# Reading the interface of a minibinder against a cullin N-terminal domain

The target, a cullin N-terminal domain-containing protein from Panagrolaimus sp. PS1159: MLLSNPFLSGKTFDSEWKCALKTIKAMLDQKNVPQPEWQGLFETMNGLITWIDNGSERVAAELTKVLEAHVNAAADSLPTQSDDHALLPAYVQQWINYMVMVNYLPKPFFFLTRTVNKMHPASKKQSNTNQNPVRRNMLQTWHRVVFTDIKQRLLRASMELIR

The starting design, an 80-residue minibinder: LIDKLKEIFSSDPDYDVQYVIGLSFFLDKIIKNSSDPDKVEEIVKDAKEFFKNDPDALSYVVDFIPDEELKKKAEELAKQ

The site is mostly helical. Binder helix 2 lies across target L88, Y91, V92 and W95 and reaches H143, F147, K151, L154 and L155. Helix 1 meets target L161 and I162, while helices 4 and 5 face the more polar region around Q131, R135 and Q140. Throughout, residues numbered up to 80 are the binder's, and higher numbers are the target's.

All structures and effects on binding here are computed predictions, not measurements. Each variant is made from, and compared with, the best design so far, called the working design.

## Helix 2 and its neighbours

S24→T/F25→W/I31→V/P66→E is predicted to be very harmful. The variant cannot be placed reliably on the target, so only the old contacts offer clues. S24 hydrogen-bonds to target Y91, and F25 sits among F147, K151, L154 and L155. Larger side chains may crowd these spots, though no single mutation can be blamed.

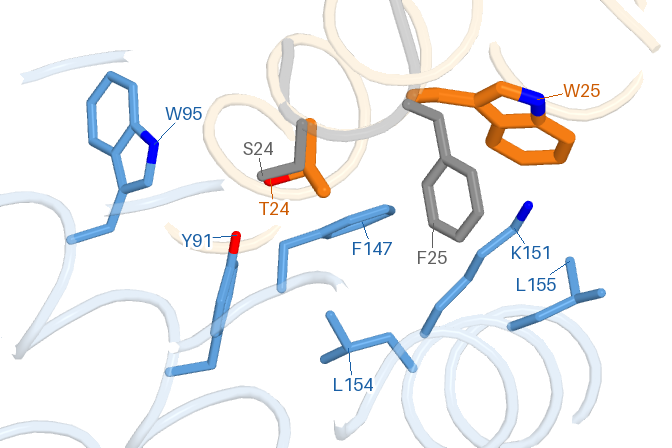
F25→W and S24→T laid onto the earlier pose, with old side chains gray, new ones orange, and target residues including Y91, F147 and L155 blue. Each close-up shows one of several predicted models, with close polar atoms joined by dashes; only those that persist from model to model count as bonds in the text.

V20→A/K72→D is predicted to be harmless but no improvement, so it is not kept. Alanine gives up valine's contact with target Y91 while still touching V92 and W95. Binder D16 gains target I96, and Y60 gains a hydrogen bond to N103, which may compensate. Position 72 has no steady partner in either form.

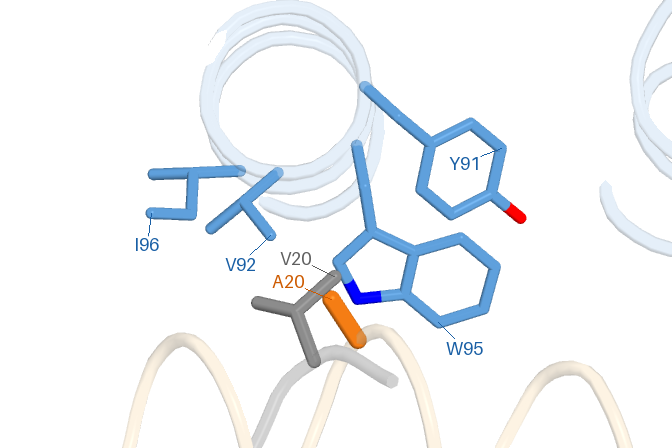
V20→A beside target Y91, V92, W95 and I96.

For L1→F/I8→V/D28→S/Y60→W, the prediction is severely harmful, and no dependable binding mode emerges. All four original residues touch the target: L1 at L155, I8 at I162, Y60 at V102 and L139, and D28 through a hydrogen bond to H143 and a salt bridge to K151. Uncharged serine cannot make that bridge, which is one plausible cause.

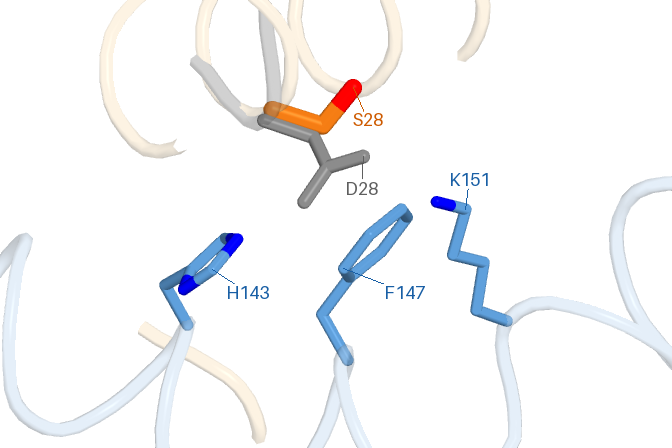
D28→S laid onto the earlier pose, near target H143, F147 and K151.

V17→L/V20→A/L27→Q/K72→D is predicted to be helpful and becomes the working design. The longer L17 packs against target L88, Q27 brushes L139 and H143, and D72 hydrogen-bonds to S127. Binder D16, Y19 and Y60 also pick up target I96, W95 and N103, respectively. Since V20→A/K72→D alone makes no difference, the gain seems to need L17 or Q27, possibly in concert with that pair.

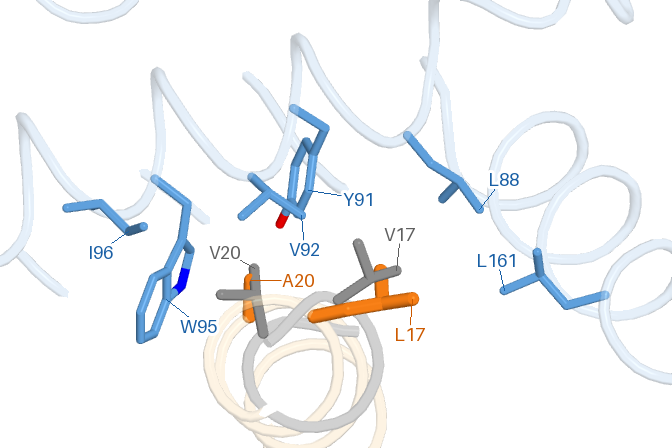
V20→A and V17→L against target L88, Y91, V92 and W95.

## Helices 4 and 5, and the start of helix 2

E68→P/E69→D comes out as harmless in the prediction, leaving the working design unchanged. E68's salt bridge to target R136 gives way to a glancing proline contact with T129, and position 69 remains unengaged. The bridge appears dispensable, as ion pairs that compete with water often are.

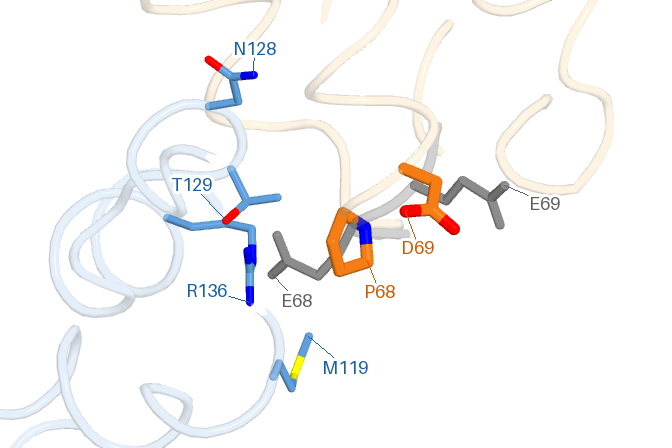
E68→P and E69→D near target N128, T129 and R136.

L17→A/E69→D is also predicted to be harmless, and is not adopted. Alanine loses the packing against target L88 and only grazes V92, while helix 1 rearranges its contacts around S158 and I162. This suggests that leucine's bulk at 17 is not essential to the earlier gain.

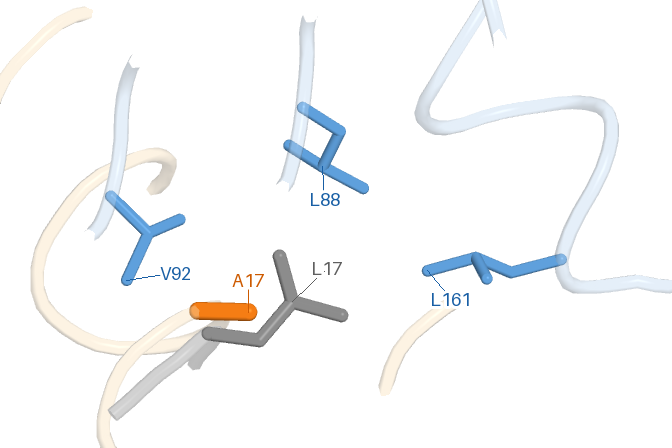
L17→A beside target L88, V92 and L161.

A harmful effect is predicted for A20→G/Y60→S/E68→D/E69→R. Glycine only skims target V92 and W95, and it generally destabilizes helices. Serine trades Y60's packing against M99, R135 and L139, plus its hydrogen bond to N103, for a hydrogen bond to R135. D68 keeps the R136 salt bridge, so positions 20 and 60 are the likelier causes.

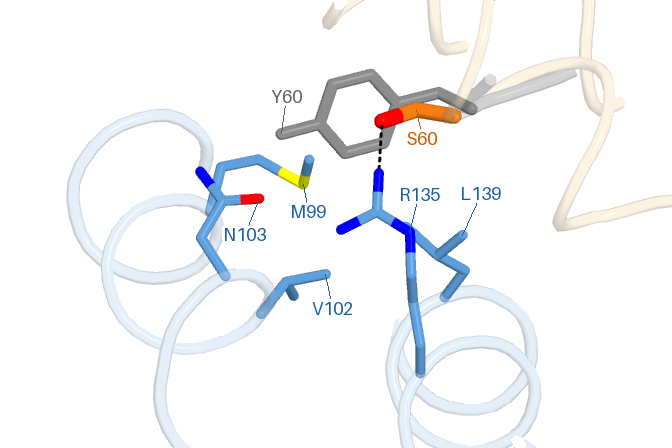
Y60→S among target M99, N103, R135 and L139.

I21→V/Y60→N/D63→L/P66→E is predicted to be harmless, with no gain to carry forward. V21 loosens its hold on target L88 and Y91, and E66 has no steady partner. N60, however, hydrogen-bonds to R135 and still touches L139, while L63 replaces a salt bridge with packing against R135 and R136. Position 60 can thus do without a ring here, perhaps because leucine covers the arginines' nonpolar stems.

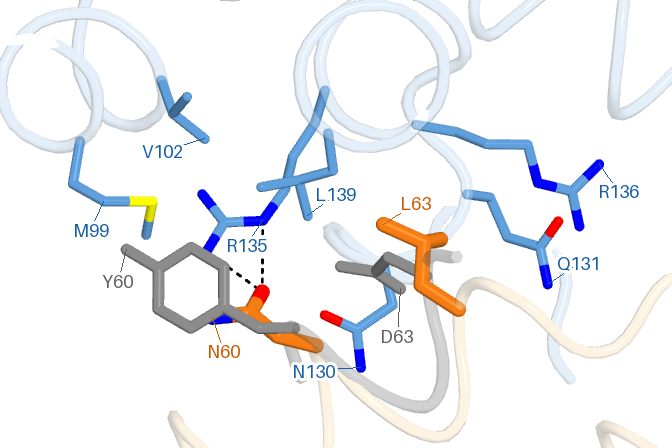
Y60→N and D63→L near target R135, R136 and L139.

## Around target Y91, F147 and K151

K4→I/A20→Y/S24→F/D72→H is predicted to be strongly harmful, and yields no trustworthy complex. A20 and S24 are small residues lying against target V92, W95, Y91 and F147, so aromatic rings probably do not fit. Phenylalanine also lacks the hydroxyl that bonds to Y91. Disturbing K4's contact with I162, or D72's with S127, could contribute.

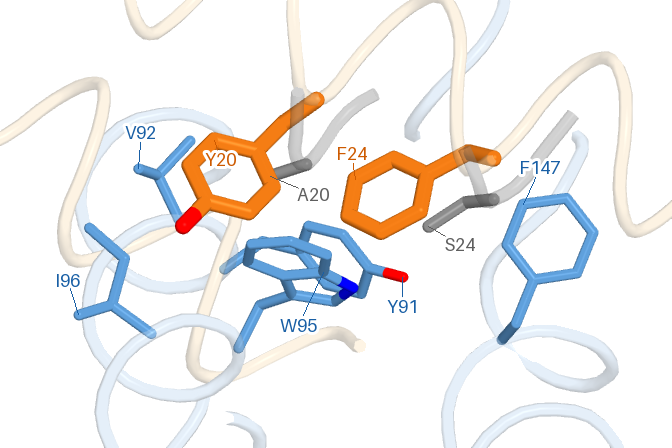
S24→F and A20→Y laid onto the earlier pose, by target Y91, V92, W95 and F147.

With F25→Q/I31→V/F64→M/P66→E, the predicted effect is again very harmful. M64 retains packing against target L139, Q140 and H143, though not the backbone hydrogen bond to Q140, and V31 and E66 both gain contact. The conspicuous loss is at 25, where glutamine hardly reaches F147 and leaves L154 and L155. A polar amide is probably a poor match for that hydrophobic patch.

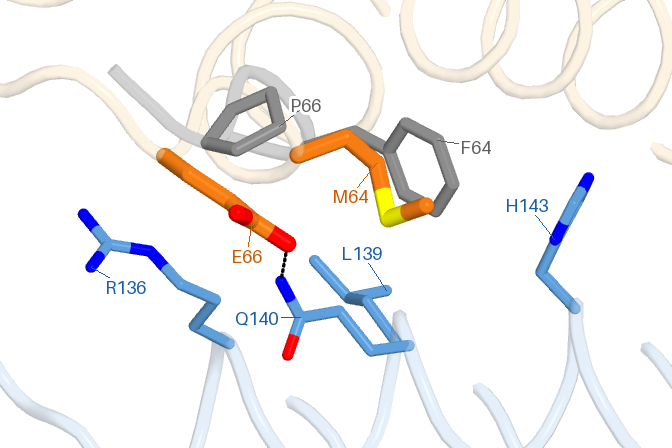
F64→M and P66→E beside target R136, L139, Q140 and H143.

D28→R/P66→F/K71→L/E76→D is predicted to be highly harmful, leaving the binder's placement uncertain. Arginine puts a positive charge where D28 pairs with target K151, and binder K32 is already close by. Repulsion is a reasonable inference, although added bulk at 66 or losing K71's contact with Q131 may matter too.

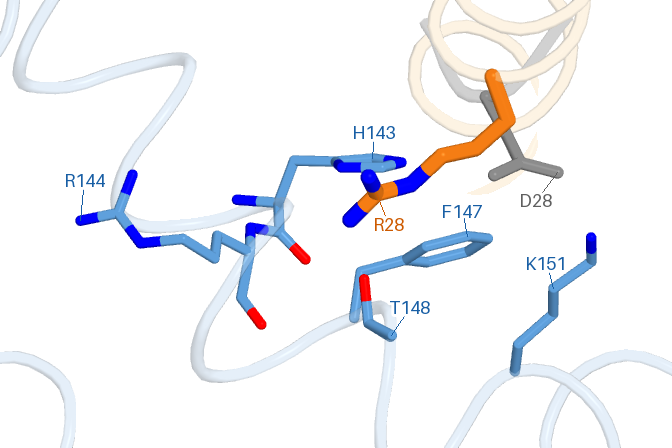
D28→R laid onto the earlier pose, near target H143, R144, F147 and K151.

The prediction for I8→N/S24→Q/K32→F/Y60→W is very harmful as well. There is no reliable complex to inspect, but asparagine would bring a polar group to target L161 and I162, and positions 24 and 60 both grow. Removing K32's like charge near K151 is not enough to offset the damage.

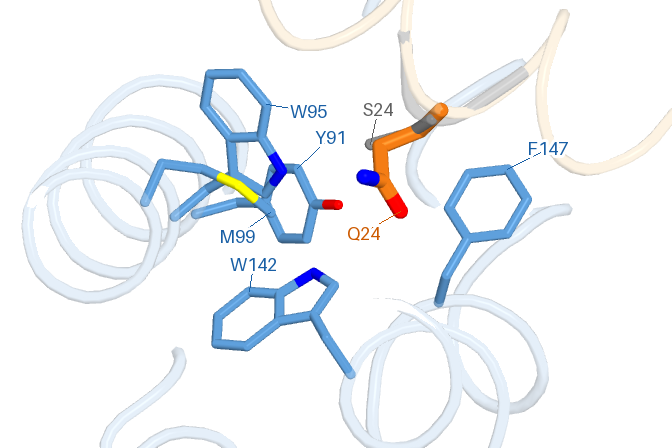
S24→Q among target Y91, W95, W142 and F147.

F25→Y/Q27→K is predicted to be severely harmful. The binder adopts a different pose, with Y25 against target L88, P89 and V92 instead of F147, L154 and L155, and K27 without a steady partner. The original patch may reject a buried hydroxyl, or lysine may be unwelcome near L139 and H143. This variant cannot separate the two.

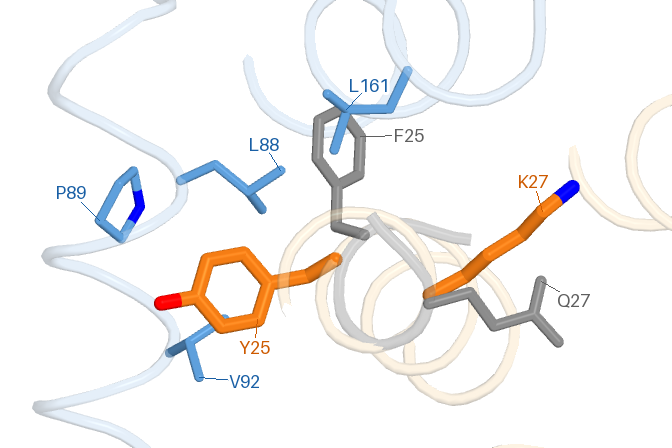
F25→Y and Q27→K, with the old binder laid onto the new pose, near target L88, P89 and V92.

## Target W95 and the helix 5 edge

Y19→D/L23→T is predicted to be helpful, and both mutations join the working design. The smaller, more polar side chains still touch target W95, and binder Y60 now reaches it too. Farther away, E68 gains a salt bridge to R114 and D72 a hydrogen bond to Q131. Less bulk around the tryptophan may let the binder settle better, but neither mutation is tested alone.

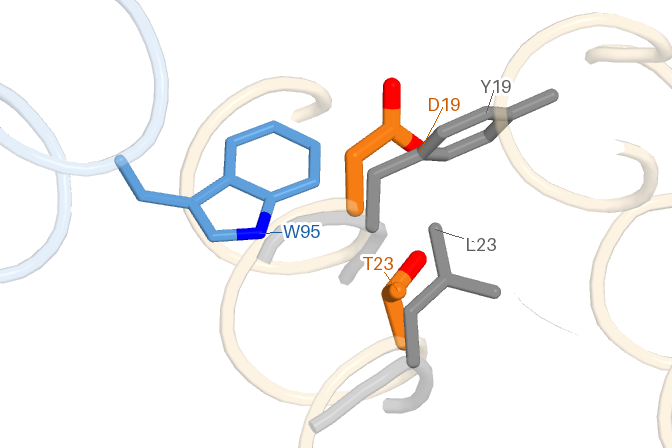
Y19→D and L23→T beside target W95.

I8→V/D19→L/A20→H/D72→E is very harmful by prediction. H20 actually adds contacts, touching target I96 and hydrogen-bonding to W95, and V8 still reaches I162. But L19 leaves W95, E72 swaps its Q131 hydrogen bond for contact with N128, Y60 loses L139, and E68 loses its R114 bridge. Histidine may wedge the binder out of position, so local gains can mislead.

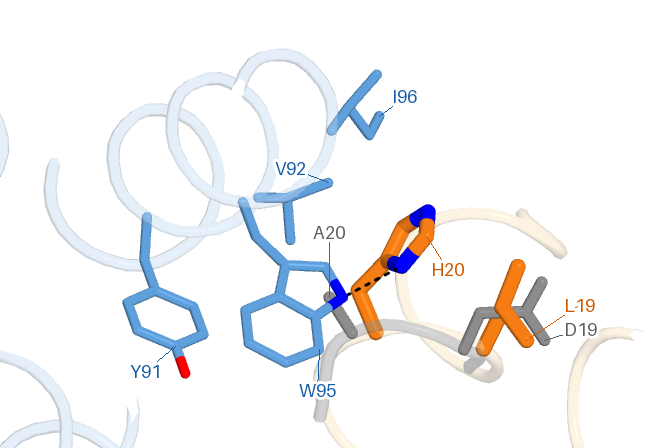
A20→H and D19→L near target Y91, V92, W95 and I96.

K71→R/K73→R is predicted to be harmless, without benefit, and is not kept. R71 hydrogen-bonds to target Q131 but remains near the like-charged R136, while R73 has no steady partner. E68 loses its bridges to R114 and R136, so the changes may cancel or simply matter little.

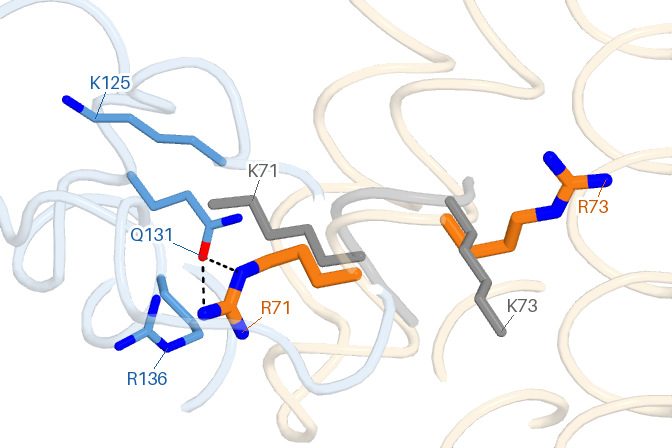
K71→R and K73→R near target K125, Q131 and R136.

## The whole interface

The best design overall carries V17→L/Y19→D/V20→A/L23→T/L27→Q/K72→D. Its interface is modelled with confidence, and it is predicted to bind better than the start.

Its sequence: LIDKLKEIFSSDPDYDLQDAIGTSFFQDKIIKNSSDPDKVEEIVKDAKEFFKNDPDALSYVVDFIPDEELKDKAEELAKQ

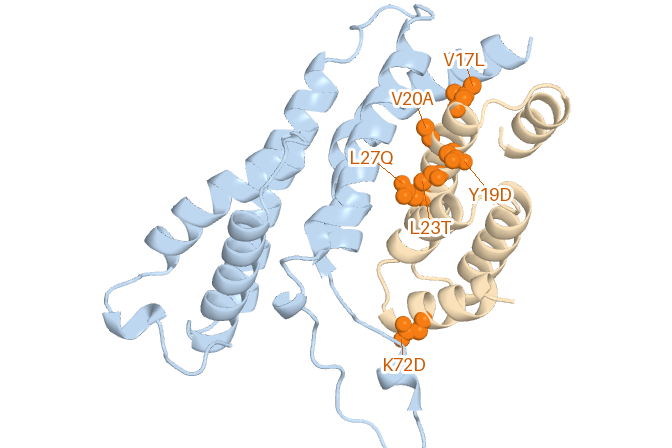
The final complex, with the target pale blue, the binder pale orange, and side chains that differ from the start as orange spheres.

The predictions favor an interface built on binder helix 2: phenylalanine at 25 for target F147, L154 and L155, aspartate at 28 for H143 and K151, and a small serine at 24 for Y91. Around target W95 they favor compact side chains, namely alanine at 20, aspartate at 19 and threonine at 23. On helix 4, Y60 and F64 cover target L139, although asparagine can serve at 60 alongside other changes. Position 17 and the charged residues of helix 5 are more forgiving.

They disfavor bulky residues at 20 or 24, polar groups at 25, and removing or reversing the charge at 28. Because these mutations always come with others, treat each preference as an inference from recurring patterns.